# Mutating a minibinder against methylmalonyl-CoA epimerase

The target is a bacterial methylmalonyl-CoA epimerase.

Target sequence: MIKKINHVGVAVKDLDKAVSLFENAFGAKVIFRKVFEDQKLESAMVSMGENRFELSQTIDPDGVMGKFIENRGEGIHHVSLQVEDMEKAIAHFENQGLKVVGKGTVGSGGNKICFLHPKDIFGVLIEIIEPAKG

Starting binder sequence: SEKEKYEKEFDELIAKIKEAKEDDDDDDDDAYYYYVIYVRLFLHAYDGAKEYLTEEELEKYEKRL

Backbone model:
């Protein structure tokens, strides 16, 4: 059911410093960066071999990353798990008593996305992704 | 159409984000996580919608947050 970890999401206070650290310490390479100006959020996807980390910064203390950092500090924000079949995965997760949020969301390149609410998973925010096959 | 599907989803996600943002003021981890999830879904949908909506149209949805 789960194929692999797609990426690990990390909340940081200073994205440029975080990218530099990952590049210099771990040999990470930036795959892409993107900015959501109205949410005051910037993210960088970096790779180290087959492993990917999504490093994200916001300057808005009331935004998604600002509240995380204020309450929890910098660190792992979420883990993205890759599945082969989203519909089968959702049925299984719900049968296990997990709360699935965002059924039907389609992201970049046709990737299917949903989340598992962390309340029943020890506080771990899990993203589920089925990559587009094309 | 795919454009209409994304536009409907944006309307729904924006409403959910605003509702969750009000609840998140209580330091309730449950409400906080819903806010976080819906924002992440919006950002994913934003990226997916780039094939079907113009940057100007996408920015209008983003500004409604």
């Amino acid at each position: 059911m789960i194929k692999k970890i797609n990426h690990v999401g990390v909340a940081v206070k200073d994205l440029d410093k975080a990218v530099s650290l990952f590049e210099n310490a771990f040999g990470a390479k930036v795959i892409f960066r993107k900015v959501f100006e109205d949410q005051k959020l910037e993210s960088a996807m970096v790779s180290m071999g087959e492993n990917r980390f999504e490093l994200s910064q916001t300057i808005d203390p009331d935004g998604v990353m600002g509240k995380f950092i204020e309450n929890r500090g910098e660190g792992i924000h979420h883990v993205s798990l890759q599945v082969e079949d989203m519909e089968k995965a959702i049925a299984h997760f719900e049968n296990q008593g997990l709360k699935v949020v965002g059924k039907g969301t389609v992201g970049s390149g046709g990737n299917k996305i949903c989340f598992l609410h962390p309340k029943d998973i020890f506080g771990v925010l899990i993203e589920i992704i089925e990559p587009a096959k094309g | 159409s795919e454009k209409e599907k994304y536009e409907k989803e944006f309307d729904e996600l924006i409403a959910k984000i605003k509702e969750a943002k009000e609840d998140d003021d209580d330091d309730d981890d449950d409400a906080y996580y819903y806010y976080v999830i819906y924002v992440r879904l919006f950002l994913h949908a934003y990226d997916g919608a780039k094939e079907y909506l113009t940057e100007e149209e996408l920015e209008k949805y983003e500004k409604r947050l």

Every structure and outcome below was predicted by a model, and none was measured in the laboratory.

## Design 1: Glu9 to Tyr, Tyr32 to Phe

The binder's Glu9 hydrogen-bonded to target Thr105, while its Tyr32 lay against target Lys67 and Phe68 and bonded to the Phe68 backbone. With both mutated, the design was more likely to bind than the start, by the model, and became the current lead.

Tyr9 kept the Thr105 bond. Phe32 lost its hydrogen bond but extended its packing to target Asn71, suggesting that the ring mattered more than the hydroxyl. Neither mutation could be credited alone.

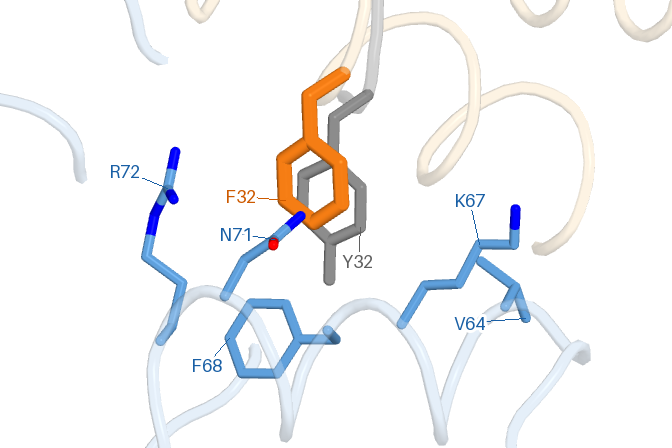
Tyr32 to Phe beside target Lys67, Phe68 and Asn71, with the old side chain gray, the new one orange and target residues blue. Dashes in these pictures mark polar contacts in a single prediction; only those that persist from model to model count as bonds in the text.

## Design 2: Leu43 to Ile, Glu62 to Lys

Binder Leu43 rested on target Phe36. Binder Glu62 hydrogen-bonded to target Gln39 but sat near the like charge of Asp38. The design was expected to bind about as well as the current lead, which stayed.

Ile43 touched both Phe36 and Gln39. Lys62 formed a salt bridge with Asp38 but gave up the Gln39 bonds, perhaps an even trade.

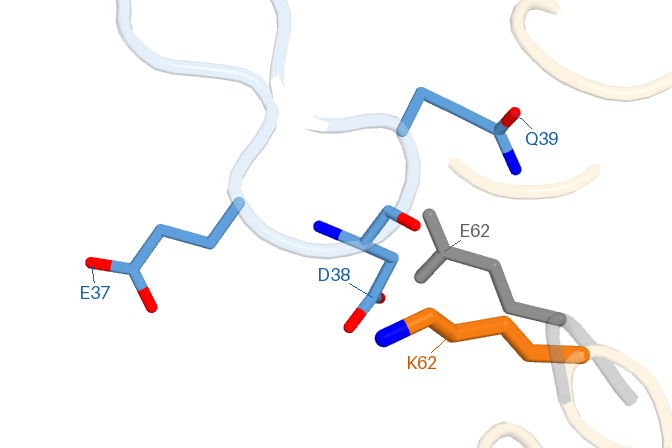
Glu62 to Lys near target Glu37, Asp38 and Gln39.

## Design 3: Phe32 to Met, Tyr35 to Glu, Tyr46 to Phe

Binder Phe32 covered target Lys67, Phe68 and Asn71, Tyr35 met target Val64 and Lys67, and Tyr46 grazed target Phe36. A weaker binder was predicted, and the mutations were dropped.

Met32 no longer reached Phe68, and Phe46 made no lasting contact. Glu35 gained a salt bridge with Lys67, but an exposed ion pair may have been poor compensation for the lost aromatic packing.

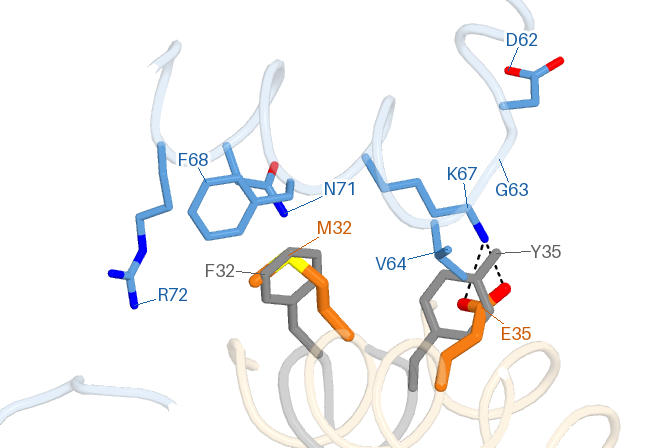
Phe32 to Met and Tyr35 to Glu near target Val64, Lys67, Phe68 and Asn71.

## Design 4: Ile37 to Phe, Val39 to Tyr, Gly48 to Ala

Binder Ile37 nestled among target Val101, Phe115, His117 and Leu125. Binder Val39 touched target Val64, and Gly48 skimmed target residues 106 to 108. By the model, this design was far less likely to bind, and it was discarded.

The binder docked differently: Phe37 moved to target Leu41 and Met65, while Tyr39 took over Val101 and Phe115. The larger side chains probably did not fit the original arrangement.

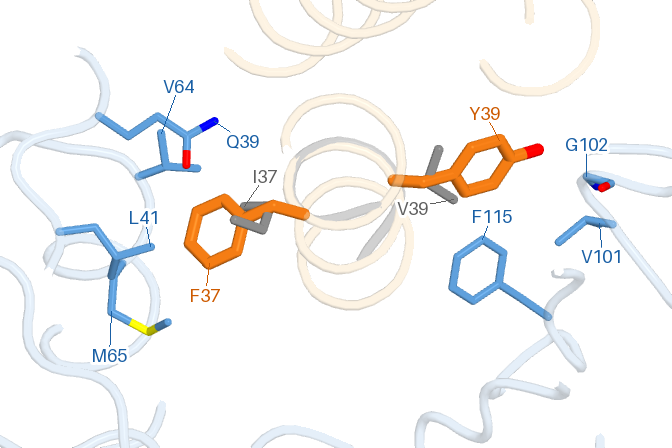
Ile37 to Phe and Val39 to Tyr, with the old binder laid onto the new pose, near target Leu41, Met65, Val101 and Phe115.

## Design 5: Tyr9 to Glu, Val39 to Pro

Binder Tyr9 bonded to target Thr105, and Val39 leaned on target Val64. The result was expected to be a much weaker binder, so the current lead stood.

Both new residues kept those contacts, although binder Val36 lost Val64. Proline was the likelier cause, since it cannot donate the backbone hydrogen bond a helix needs, but it was not tried alone.

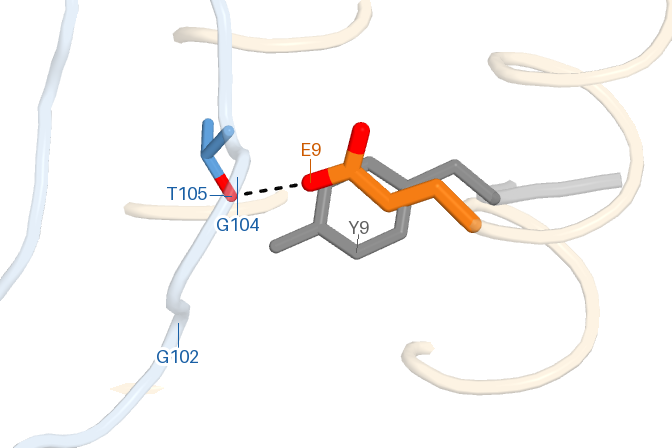
Tyr9 to Glu beside target Gly102, Gly104 and Thr105.

## Design 6: Leu43 to Lys, Asp47 to Glu, Glu59 to Lys

Binder Leu43 touched target Phe36, Asp47 paired with target Lys34, and Glu59 lay near the negative charge of target Asp38. The model rated this design more likely to bind, making it the current lead.

Lys43 lay along target Phe36 and Gln39. The longer Glu47 kept the salt bridge and reached Phe36, though it also approached Asp38. Lys59 had no steady partner, but the old repulsion was gone. Added packing and charge relief may both have helped.

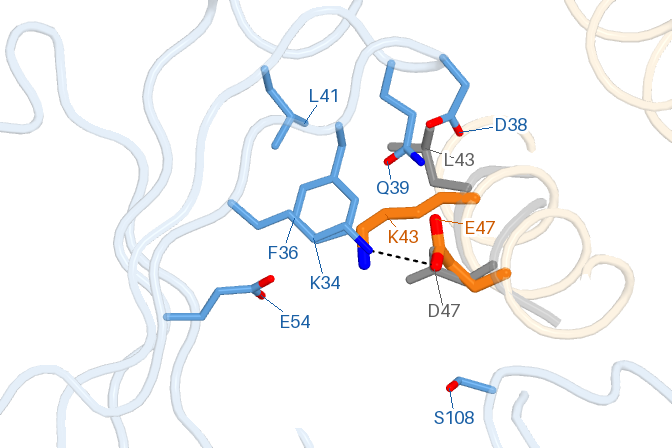
Asp47 to Glu and Leu43 to Lys near target Lys34, Phe36, Asp38 and Gln39.

## Design 7: Asp24 to Tyr, Ile37 to Asn

Binder Asp24 only brushed target Lys67, whereas Ile37 sat in the largely hydrophobic patch around target Phe115 and Leu125. Binding became far less likely, by the model, and neither mutation was kept.

The binder could not be placed reliably. Burying a polar amide in that patch would be costly, which made Asn37 the more plausible cause.

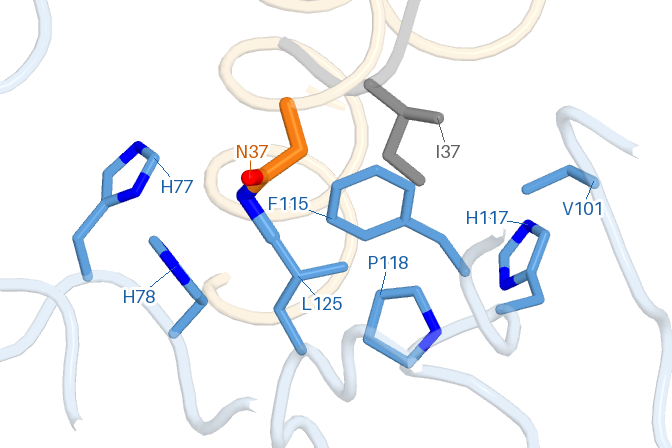
Ile37 to Asn among target Val101, Phe115, His117 and Leu125.

## Design 8: Tyr6 to Phe, Phe32 to Tyr, Leu41 to Pro

Binder Tyr6 bonded to the backbone of target Val106, Phe32 lay on target Lys67, Phe68 and Asn71, and Leu41 covered target Val101, Gly102, Thr105 and Phe115. This combination was expected to be a far weaker binder and was set aside.

No trustworthy complex emerged. Phe6 lacked the bonding hydroxyl, and Tyr32 restored a starting residue, but a proline midway along the main binding helix was probably the greater disturbance.

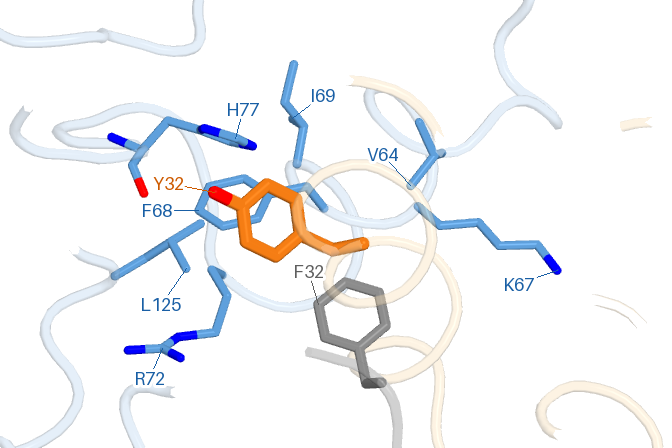
Phe32 to Tyr, with the variant laid onto the earlier design's pose, near target Lys67, Phe68 and Arg72.

## Design 9: Arg40 to Pro

Binder Arg40 formed a salt bridge with target Glu54 and lay against His77 and Phe115. This mutation alone made binding much less likely, by the model, and was not retained.

Pro40 kept only the Phe115 contact. The lost ion pair and strain in the helix could each have contributed.

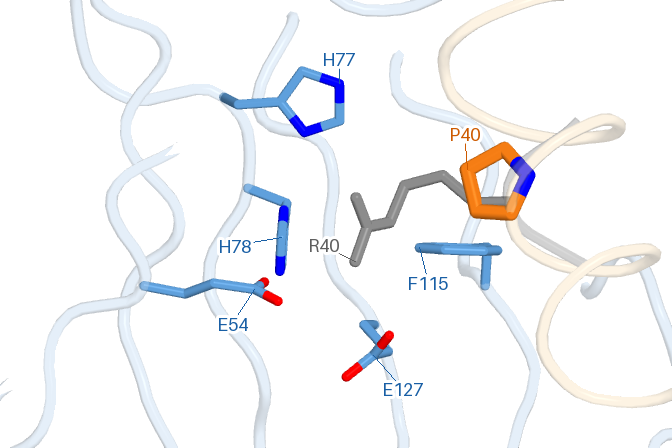
Arg40 to Pro near target Glu54, His77 and Phe115.

## Design 10: Lys43 to Arg, Gly48 to Leu

Binder Lys43 touched target Phe36 and Gln39, and Gly48 lay close to target residues 106 to 108. The prediction was for a much weaker binder, leaving the current lead unchanged.

Arg43 added a salt bridge with target Glu54 and Leu48 met target Gly110, yet binder Tyr9 lost its hold on Thr105. Bulk at position 48 may have displaced the binder, as would fit design 4, though neither design isolated it.

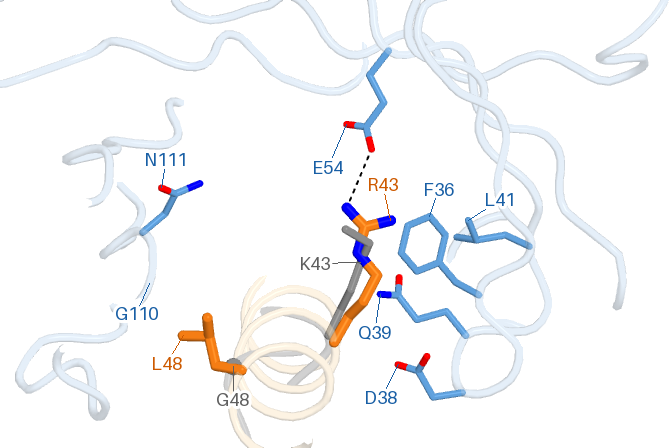
Lys43 to Arg and Gly48 to Leu near target Phe36, Gln39, Glu54 and Gly110.

## Design 11: Tyr33 to Glu, Tyr34 to Gln

Binder Tyr33 contacted target Phe68, His117, Pro118 and Leu125 and hydrogen-bonded to Arg72. Binder Tyr34 lay over target Val101 and His117. By the model, the design was far less likely to bind, and it went no further.

Glu33 paired with Arg72 and still touched His117 and Pro118. Gln34 made only glancing contacts and left Val101, so lost packing at position 34 seemed the likelier explanation.

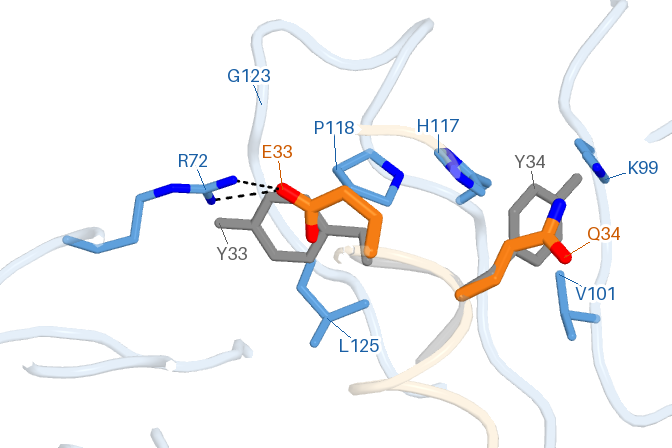
Tyr33 to Glu and Tyr34 to Gln near target Arg72, Val101, His117 and Pro118.

## Design 12: Tyr33 to Phe, Tyr34 to Phe, Leu41 to Tyr

Binder Tyr33 and Tyr34 both touched target His117, with Tyr33 also bonding to Arg72, while Leu41 lay between target Val101, Thr105 and Phe115. A far weaker binder was expected, and the mutations were abandoned.

The model found no dependable placement. Tyr41 may have been too large for its site, although the missing hydroxyls could also have mattered.

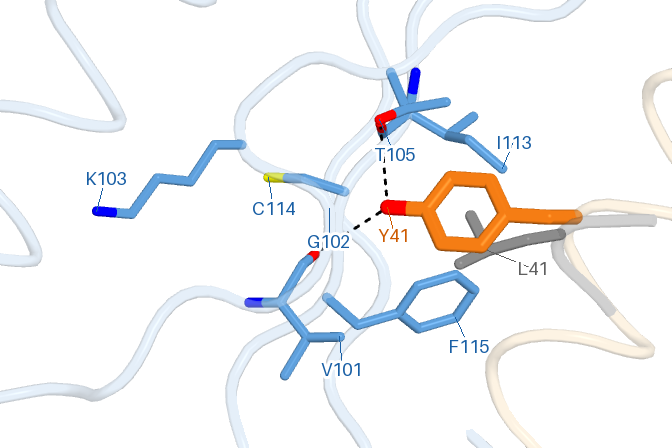
Leu41 to Tyr near target Val101, Gly102, Thr105 and Phe115.

## Design 13: Tyr34 to Arg, Phe42 to Met

Binder Tyr34 rested on target Val101 and His117, while Phe42 had no consistent target contact. The design was less likely to bind, by the model, so the current lead remained.

Met42 also found no partner. Arg34 left Val101 and only skimmed His117, again suggesting that a flexible polar chain replaced this ring poorly.

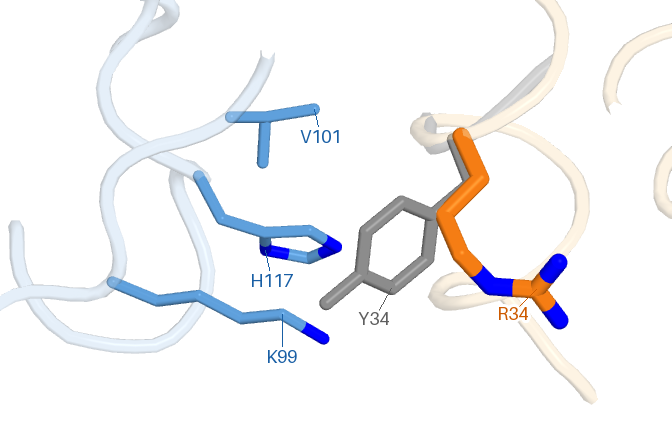
Tyr34 to Arg beside target Lys99, Val101 and His117.

## Design 14: Val39 to Asn

Binder Val39 sat against target Val64. With asparagine there, the design was expected to be a stronger binder and became the current lead.

Asn39 kept that contact, and its backbone hydrogen-bonded to target Gln39. Binder Phe42 also reached target Asp38. Because the new bond came from the main chain, the benefit may have reflected a small adjustment in how the helix sat.

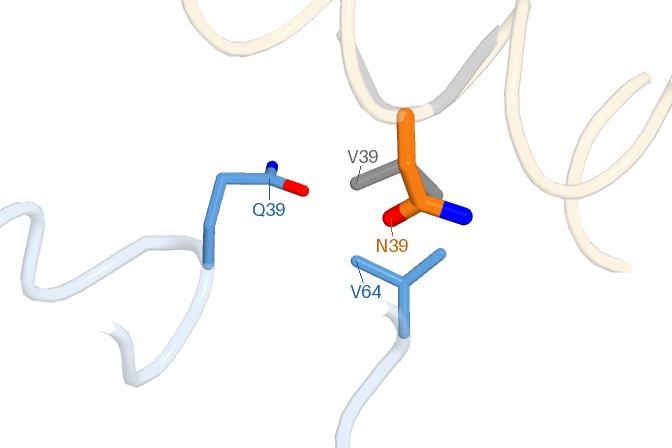
Val39 to Asn beside target Gln39 and Val64.

## Design 15: Leu41 to Ala, Ala45 to Ser

Binder Leu41 contacted target Val101, Gly102, Thr105 and Phe115, and Ala45 lightly touched target Thr105 and Val106. The design was about as likely to bind, by the model, and did not replace the current lead.

Ala41 lost most of that packing, while Ser45 stayed peripheral. Binder Tyr9 gained a bond to the backbone of target Gly102, possibly compensating. Position 41 seemed to accept shrinking more readily than proline or extra bulk.

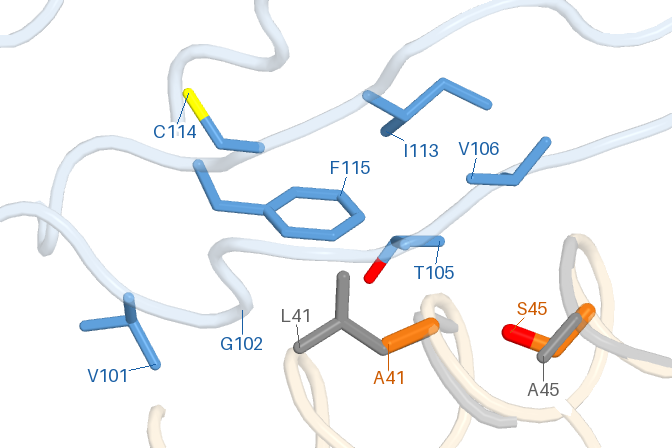
Leu41 to Ala and Ala45 to Ser near target Val101, Thr105, Val106 and Phe115.

## Design 16: Tyr33 to Asp, Ala45 to Ser

Binder Tyr33 spanned target Phe68, His117, Pro118 and Leu125 and bonded to Arg72, while Ala45 grazed target Thr105 and Val106. Predicted binding was essentially unchanged, and the current lead stayed.

Asp33 formed a salt bridge with Arg72 and retained His117 and Pro118. That ion pair may have offset the reduced packing and the loss of binder Asp30's bonds to His117.

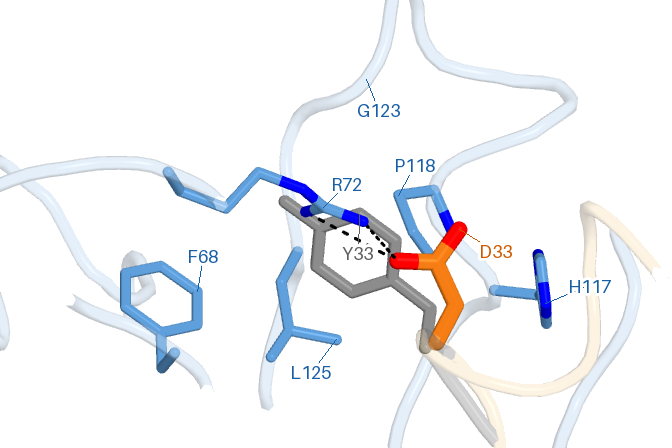
Tyr33 to Asp near target Phe68, Arg72, His117 and Pro118.

## Design 17: Tyr33 to Asp

Here binder Tyr33, with its bond to target Arg72 and its packing around His117, was mutated alone. The design was expected to be neither stronger nor weaker than the current lead and was not adopted.

The same salt bridge appeared, so Ser45 had apparently contributed little in design 16. This tolerance for an acid also pointed toward Gln34 as the main problem in design 11.

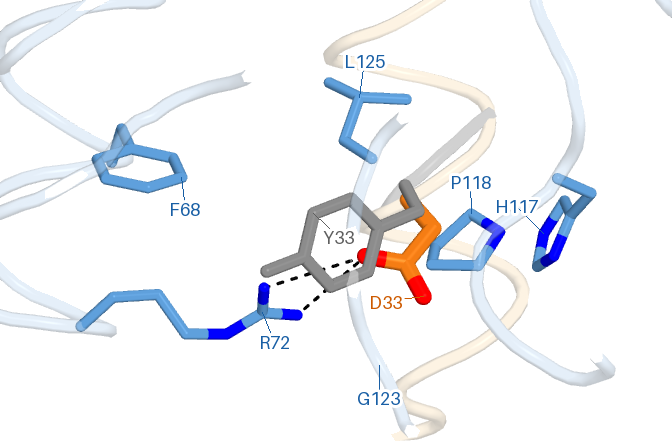
Tyr33 to Asp alone, near target Arg72, His117, Pro118 and Leu125.

## Design 18: Tyr9 to Leu, Glu47 to Ala, Leu65 to Phe

Binder Tyr9 bonded to target Thr105, Glu47 paired with target Lys34 and touched Phe36, and Leu65 met target Asp38. The model made this design less likely to bind, and it was dropped.

Leu9 touched Thr105 without a hydrogen bond, Ala47 lost the salt bridge, and Phe65 had no stable contact. Any of these losses could have been responsible.

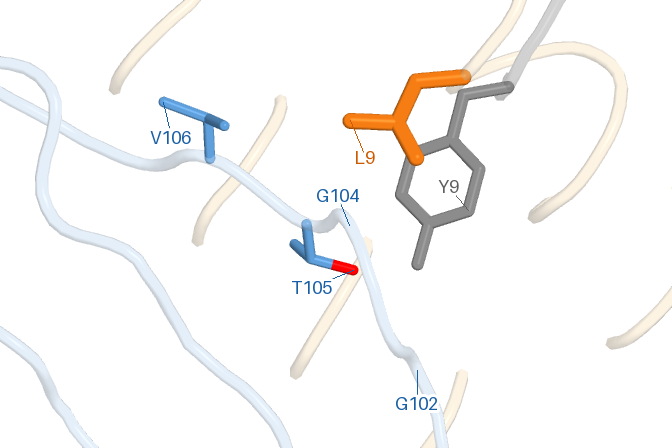
Tyr9 to Leu beside target Gly104, Thr105 and Val106.

## The final design

Design 14 was the best overall and was expected to be a far stronger binder than the start. It carried Glu9 to Tyr, Tyr32 to Phe, Val39 to Asn, Leu43 to Lys, Asp47 to Glu and Glu59 to Lys.

Final binder sequence: SEKEKYEKYFDELIAKIKEAKEDDDDDDDDAFYYYVIYNRLFKHAYEGAKEYLTEEELKKYEKRL

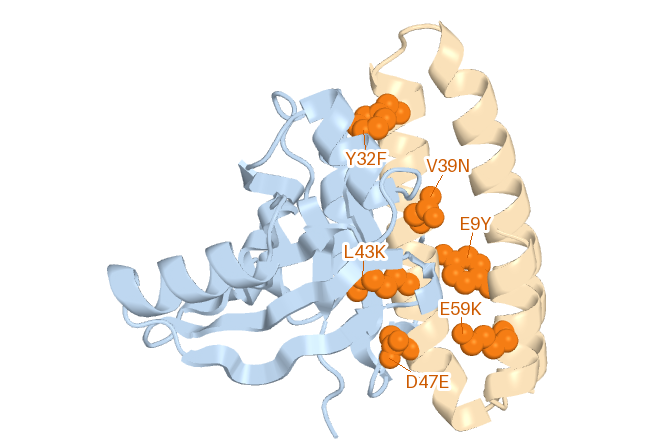
The whole final complex, with the target pale blue, the binder pale orange and side chains that differ from the start as orange spheres.

## What this target wants from a binder

The predictions favored an unbroken helix presenting Tyr34 and Ile37 to the target's Val101, Phe115, His117 and Leu125 patch, with Phe32 against target Phe68. Binder position 33 accepted tyrosine or aspartate facing target Arg72, and position 41 accepted leucine or alanine.

Around that core, they favored Arg40 pairing with target Glu54, an acid at binder position 47 for target Lys34, and a hydrogen-bonding residue at position 9 for target Thr105. Asparagine at binder position 39 was the only gain traced to a single mutation. Lys43 and Lys59 arrived together with Glu47, so their separate value remained uncertain.

The predictions disfavored proline in the binding helix and, less certainly because these mutations came in groups, bulky or polar replacements at 37, flexible polar chains at 34, a large ring at 41 and anything larger than glycine at 48. A new salt bridge was not in itself enough to improve predicted binding.